Biochemist: This site on TOM20, a mitochondrial import receptor from Pezizomycotina fungi, mixes greasy side chains with glutamates. How does a binder cover the nonpolar surface while accommodating charges that prefer water?

The target is: MERAVKEEAEAQGAMQREVIKKVVQQAKDEGFPTDLEDKESYFMSQVAQGEALTGEDPIEAALCFYKALKVYPQPKDLISIYDKTVPKEVLEILAEMVALDAGLKLGTFTGEGAPAESHGVE

Our starting 86-residue minibinder is: SKLTKEELEKIAEKILKEFRREHRKIFKEIRKLMEEVKAKGESGESEKILKILEKAYPEAMGEFAKTYLEMRKIFRELIKKVEEEN

This is the structural model for those sequences.
Amino acid sequence: MERAVKEEAEAQGAMQREVIKKVVQQAKDEGFPTDLEDKESYFMSQVAQGEALTGEDPIEAALCFYKALKVYPQPKDLISIYDKTVPKEVLEILAEMVALDAGLKLGTFTGEGAPAESHGVE
Amino acid sequence: SKLTKEELEKIAEKILKEFRREHRKIFKEIRKLMEEVKAKGESGESEKILKILEKAYPEAMGEFAKTYLEMRKIFRELIKKVEEEN
Repeated sequence: MERAVKEEAEAQGAMQREVIKKVVQQAKDEGFPTDLEDKESYFMSQVAQGEALTGEDPIEAALCFYKALKVYPQPKDLISIYDKTVPKEVLEILAEMVALDAGLKLGTFTGEGAPAESHGVE
Repeated sequence: SKLTKEELEKIAEKILKEFRREHRKIFKEIRKLMEEVKAKGESGESEKILKILEKAYPEAMGEFAKTYLEMRKIFRELIKKVEEEN
């Protein structure tokens, strides 16, 4: 019983990681705006859409927040904002997405330069 | 004088729409100033001004994200309270 439940949870986790890899790769294939005006529009849209999806589809919500990170000049600062406002379930998925993107990986969510604790509880 | 769920949603939508519109204007002004500074070429003065604008730009984008997400959270809680009282 407990081993079967553990094996099922591991399979579910592996399936989720594969979906995350797929949607991140699809976003990279689509590309991201490079012009400042397009980046602004995209950023605002992805933040708003990510918020709207948070209670509906955590993977798609995380993807929107990831896309906003891709056009934000200082990703570490945006991550600290997310830490205060985005549900933990979505943040955990976002961390997996960031780990898959070497061009975005400026450190870990728990590593150096991630000011998550500066606005946490207090 | 009595606000329904639908009226609260309309108010929230209007406020968030205006918030996005005002931030779009701010971004446009910062972007315009950055282009004007770049057009003057590289100098000690232009470089210092451009660094200030380059910092102000992500701060404005970050402030949008922070305020938008907090306002949406507040509106969701207000709407939930109205639903529970009805």

Structural biologist: It approaches with two helices. All the structures and binding changes here are computed by a model, not measured. Each design is compared with its parent, the best so far.

Biochemist: Binder Arg76, in helix 2, makes a salt bridge and a backbone hydrogen bond to target Glu51. Before I order Arg76→Lys, does it hurt binding?

Structural biologist: No, it is predicted to help, so lysine joins the parent. The salt bridge stays and the hydrogen bond goes, which doesn't explain the gain.

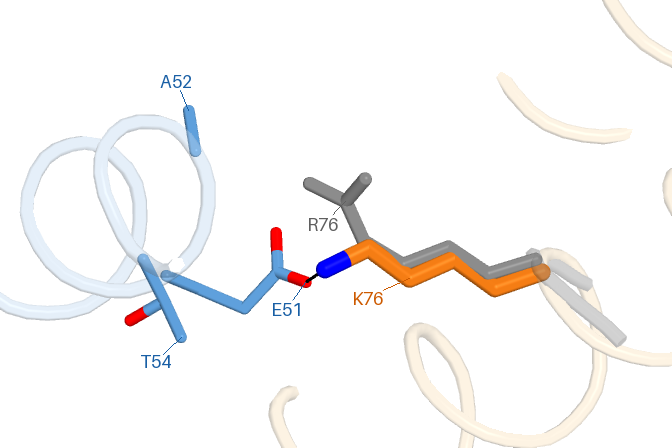
Arg76→Lys beside target Glu51, Ala52 and Thr54, with the old side chain gray, the new one orange and target residues blue. Dashes in these pictures mark polar contacts in a single prediction; the text goes by what most predictions agree on, which may be fewer bonds.

Biochemist: Tyr68, also in helix 2, rests on target Ala48. Which way does binding move with Tyr68→Arg?

Structural biologist: Downward, in the prediction. Arginine keeps that contact and pairs with target Glu51, but binder Lys76 loses its bridge there, and contacts with target Leu36 and Val47 slip. The positive charges may compete for one carboxylate.

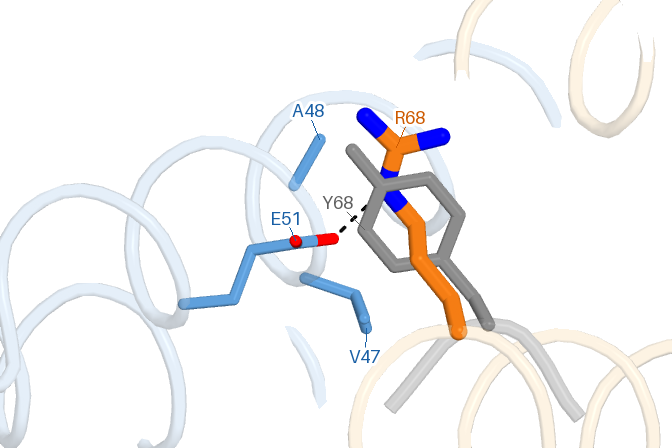
Tyr68→Arg beside target Val47, Ala48 and Glu51.

Biochemist: In helix 1, Arg24 lies against target Met44. What would you expect from Arg24→Met?

Structural biologist: Expect roughly unchanged binding, so arginine stays. Methionine touches the same residue, suggesting that either long side chain can cover it.

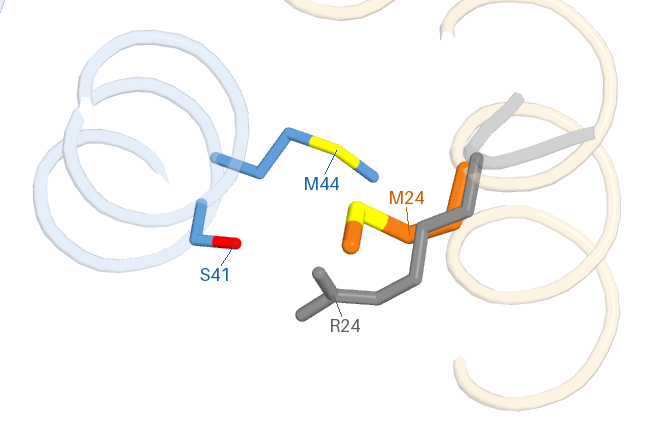
Arg24→Met beside target Ser41 and Met44.

Biochemist: Leu69, in helix 2, nestles among target Val47, Glu51, Phe65, Tyr82 and Thr85. Is binding diminished with Leu69→Lys?

Structural biologist: Yes, predicted binding falls sharply, and the model cannot place the binder reliably. Burying a charge in this largely nonpolar pocket is probably too costly.

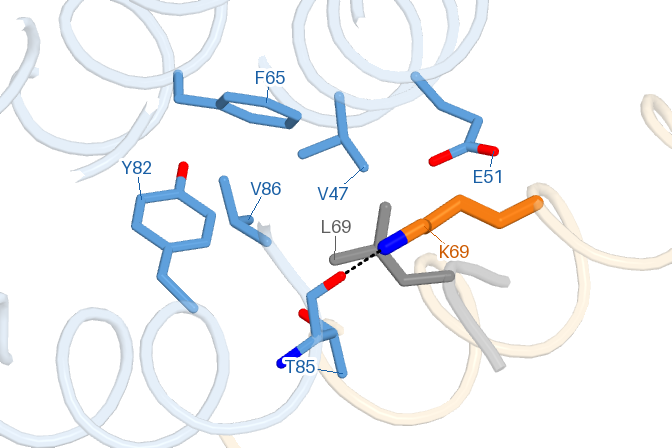
Leu69→Lys among target Val47, Glu51, Phe65, Tyr82, Thr85 and Val86.

Biochemist: Take Leu69→Val in that pocket together with Arg20→Ala in helix 1, where arginine grazes target Met44, Ser45 and Ala48. Before I order the pair, does it hurt?

Structural biologist: Yes, modelled binding suffers badly. Ala20 only brushes Met44, while Val69 loses target Val47, Phe65 and Tyr82. Valine looks too short, though the two edits' effects can't be separated.

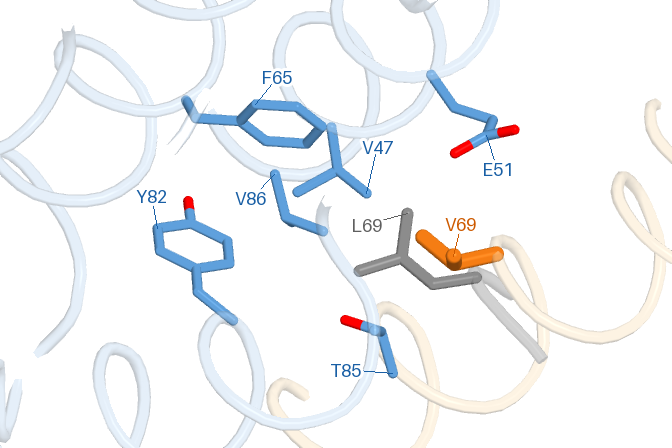
Leu69→Val among target Val47, Glu51, Phe65, Tyr82, Thr85 and Val86.

Biochemist: Arg31, in helix 1, forms salt bridges with target Glu37 and Glu40. Where does Arg31→Pro take binding?

Structural biologist: Far downward in the model, with no trustworthy bound arrangement. Proline removes the charge and probably disrupts the helix too, since it has no backbone NH.

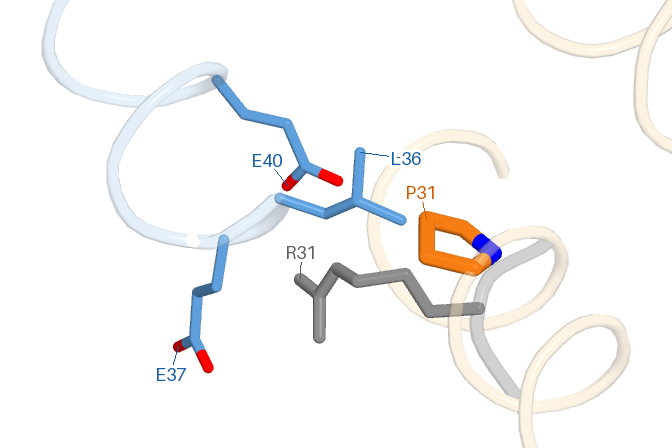
Arg31→Pro laid onto the parent's pose, beside target Leu36, Glu37 and Glu40.

Biochemist: One turn away, Phe27 touches target Glu40 and Met44. What should I expect of Phe27→Met?

Structural biologist: Expect stronger binding, probably, and this becomes the parent. Methionine retains only the Glu40 contact, so the contacts offer no clear reason.

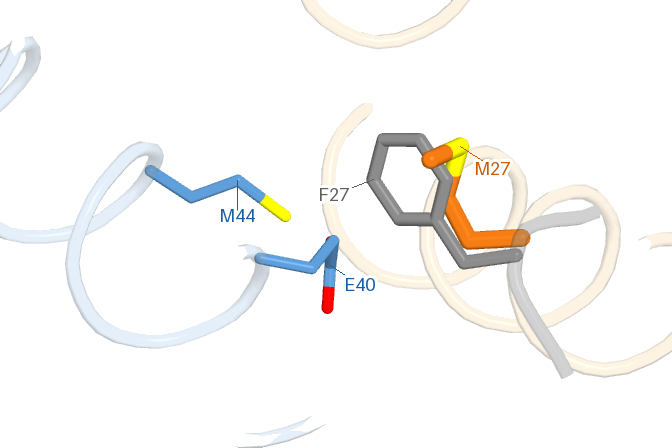
Phe27→Met beside target Glu40 and Met44.

Biochemist: Tyr57, in helix 2, leans on target Leu36 and Glu40 and hydrogen-bonds to the Leu36 backbone. Does Tyr57→Ala diminish binding?

Structural biologist: Yes, greatly, by prediction, and the binder's placement becomes uncertain. A methyl group presumably replaces neither the ring's surface nor its hydroxyl.

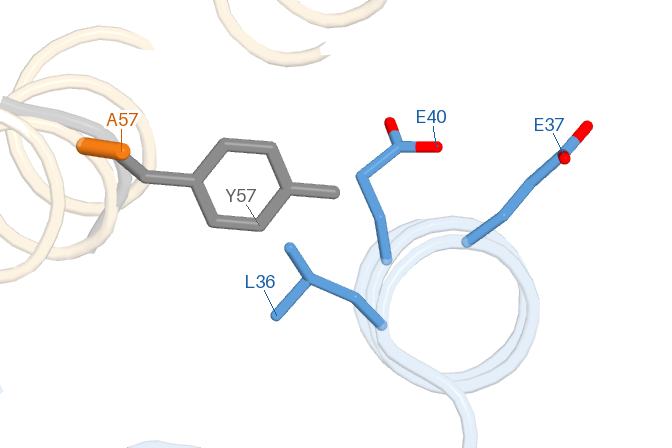
Tyr57→Ala laid onto the parent's pose, beside target Leu36, Glu37 and Glu40.

Biochemist: And before I order Tyr57→Glu at that same contact, does it hurt?

Structural biologist: Yes, computed binding suffers severely, again without a dependable pose. Glutamate also lacks the ring, and the target's nearby acids may repel it.

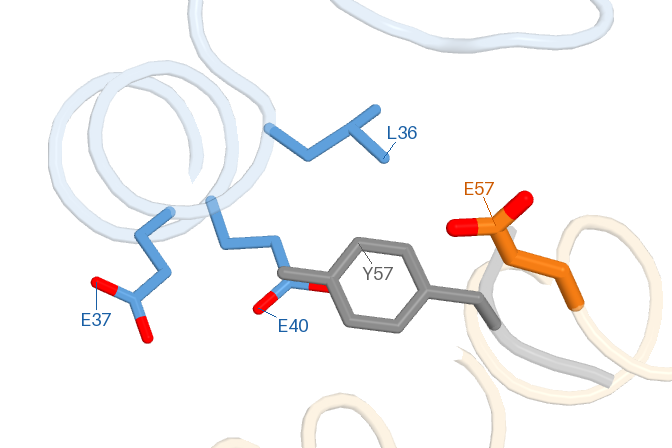
Tyr57→Glu beside target Leu36, Glu37 and Glu40.

Biochemist: Phe64, in helix 2, covers target Met44 and Val47. Which direction does binding go with Phe64→Trp?

Structural biologist: Upward, the model says, so it carries forward. Tryptophan also reaches target Phe43, and binder Arg20 gains a hydrogen bond to target Ser45. The larger ring likely buries more of the nonpolar patch.

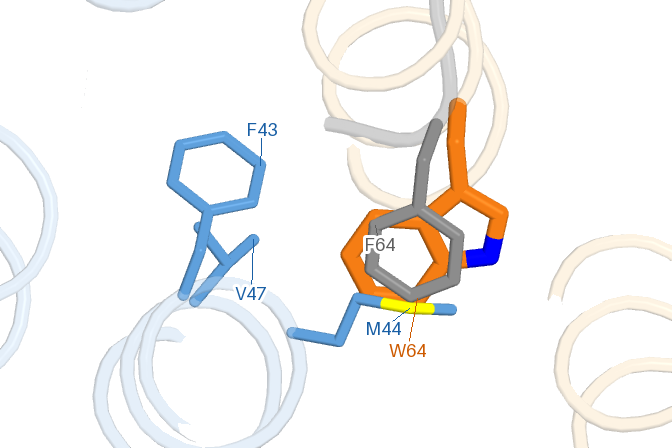
Phe64→Trp beside target Phe43, Met44 and Val47.

Biochemist: Binder Met27 sits against target Glu40. What would you expect from the reversal, Met27→Phe?

Structural biologist: Expect about the same binding, so methionine stays. Phenylalanine regains target Met44 while binder His23 loses it, perhaps an even trade. Methionine's earlier advantage may depend on its surroundings, which now include Trp64.

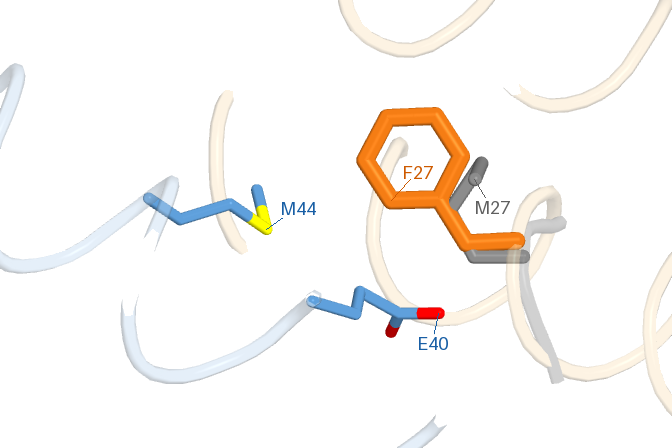
Met27→Phe beside target Glu40 and Met44.

Biochemist: Pro58, in helix 2, meets a target loop, touching Pro73 and hydrogen-bonding through its own backbone to Tyr72. Is binding diminished with Pro58→Leu?

Structural biologist: No, predicted binding is about level, and proline stays. Leucine preserves both contacts, plausibly because a backbone bond needs no particular side chain. Elsewhere, some polar contacts break and another forms.

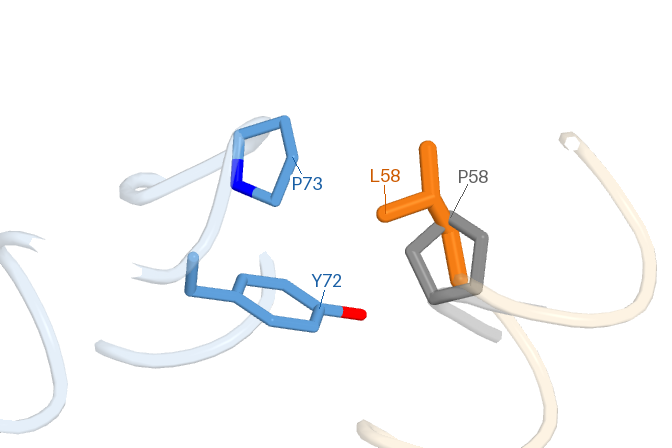
Pro58→Leu beside target Tyr72 and Pro73.

Biochemist: Its neighbour Glu59 only skims target Tyr72. Before Glu59→Met goes on the order sheet, does it hurt?

Structural biologist: No, it computes as essentially neutral and isn't kept. Methionine skims Tyr72 too, so this position seems peripheral.

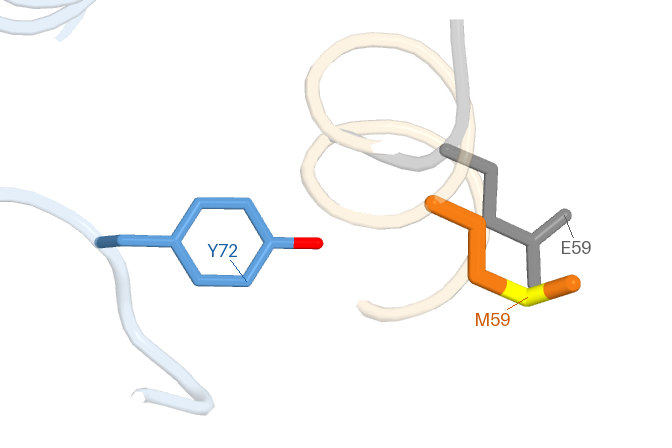
Glu59→Met beside target Tyr72.

Biochemist: In helix 1, Arg20 and His23 both touch target Met44, and Arg20 bonds to Ser45. Which way does binding move with Arg20→Lys plus His23→Asp?

Structural biologist: Steeply downward, as modelled. Neither new residue holds a consistent contact, the binder shifts, and its Tyr57 loses a hydrogen bond to target Glu40. Lysine may miss arginine's bonding geometry, or aspartate may be repelled by the acidic surface; either edit could be responsible.

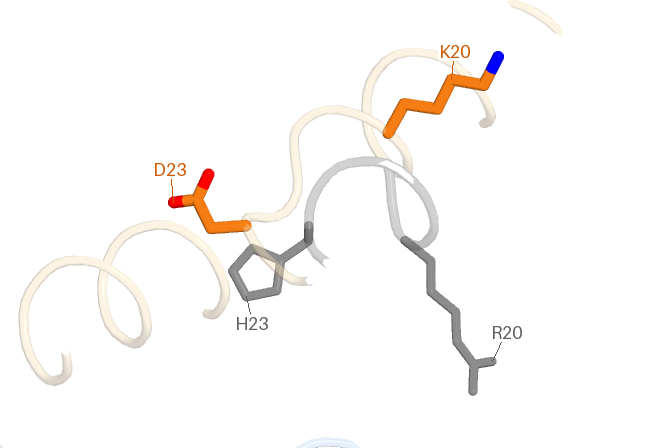
Arg20→Lys and His23→Asp, with the old binder laid onto the new pose and no target residue close enough to draw.

Biochemist: What would you expect if that same arginine alone changes, with Arg20→Pro?

Structural biologist: Expect weaker binding, likely. Proline loses the bond to target Ser45 and scarcely reaches Met44. It may also strain the helix.

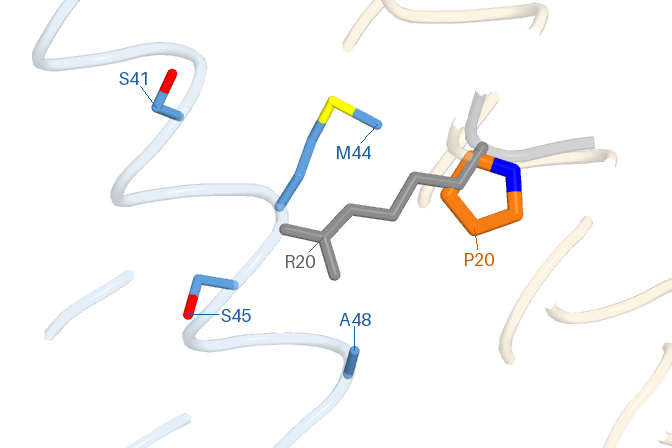
Arg20→Pro beside target Ser41, Met44, Ser45 and Ala48.

Biochemist: Met61, in helix 2, fits against target Glu40, Phe43 and Tyr72. Is binding diminished in the Met61→Ser design?

Structural biologist: Yes, the predicted loss is large, and no convincing complex emerges. Small, polar serine probably leaves a gap against the aromatic rings.

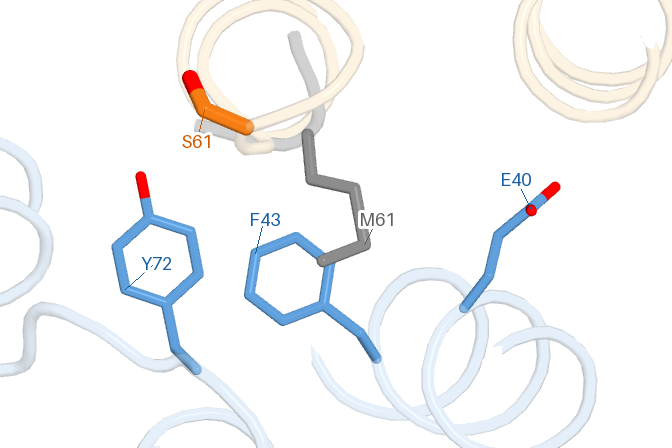
Met61→Ser laid onto the parent's pose, beside target Glu40, Phe43 and Tyr72.

Biochemist: Binder Pro58 still meets the target's Tyr72 loop, and Leu69 occupies the pocket by target Phe65 and Tyr82. Before I order Pro58→Ile with Leu69→Phe, do they hurt?

Structural biologist: No, together they help in the prediction, and both are kept. Ile58 retains the backbone bond and lies along target Tyr72, Pro73 and Gln74. Phe69 keeps leucine's partners and adds target Ile81 and Val86. Binder Arg20 and Arg24 also gain hydrogen bonds to target Ser41 and Glu37, respectively, though contacts with target Leu36 and Val47 lapse elsewhere. Fuller packing is a plausible cause, but neither edit can be credited alone.

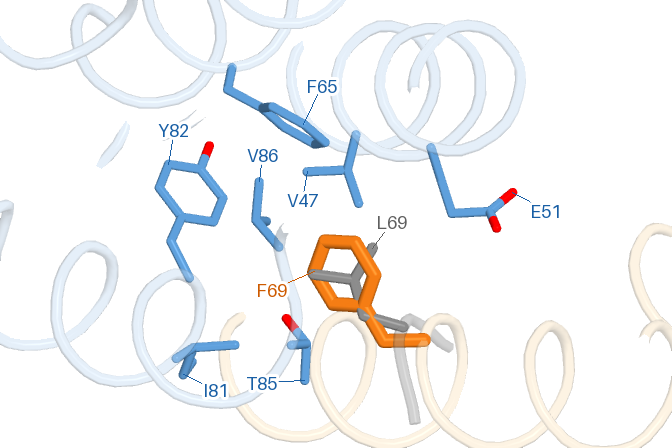
Leu69→Phe among target Val47, Glu51, Phe65, Ile81, Tyr82, Thr85 and Val86.

Biochemist: Which design comes out best overall?

Structural biologist: That one, carrying Phe27→Met, Pro58→Ile, Phe64→Trp, Leu69→Phe and Arg76→Lys. It is predicted to bind far better than the start, with a confidently modelled interface.

Its sequence is: SKLTKEELEKIAEKILKEFRREHRKIMKEIRKLMEEVKAKGESGESEKILKILEKAYIEAMGEWAKTYFEMRKIFKELIKKVEEEN

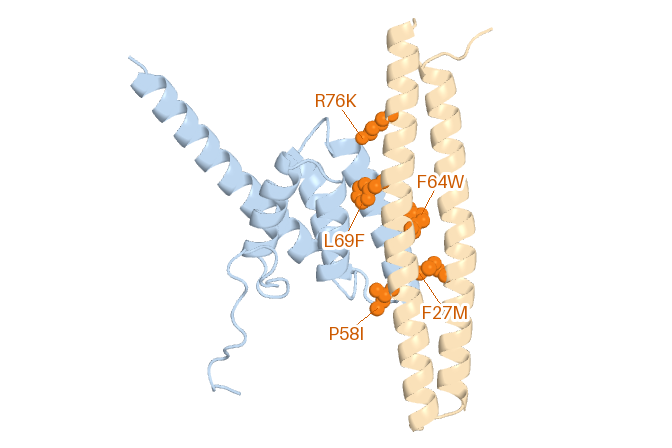
The final complex, with the target pale blue, the binder pale orange and side chains that differ from the start as orange spheres.

Biochemist: So what does this target want from a binder?

Structural biologist: The predictions favor bulky nonpolar side chains along helix 2: methionine at 61, tryptophan at 64, and leucine at 69 or, alongside Ile58, phenylalanine. Around that core they favor Tyr57, with its ring and hydroxyl, and Arg20 reaching the target's serines. Positive charges meet the target's acids, Arg31 at Glu37 and Glu40, and Arg72 and Lys76 at Glu51. Binder positions 24, 27, 58 and 59 allow some variation.

They argue against charge at 69, and possibly a shorter side chain there, as well as alanine or glutamate at 57, serine at 61, arginine at 68, proline at 20 or 31, and Lys20 paired with Asp23.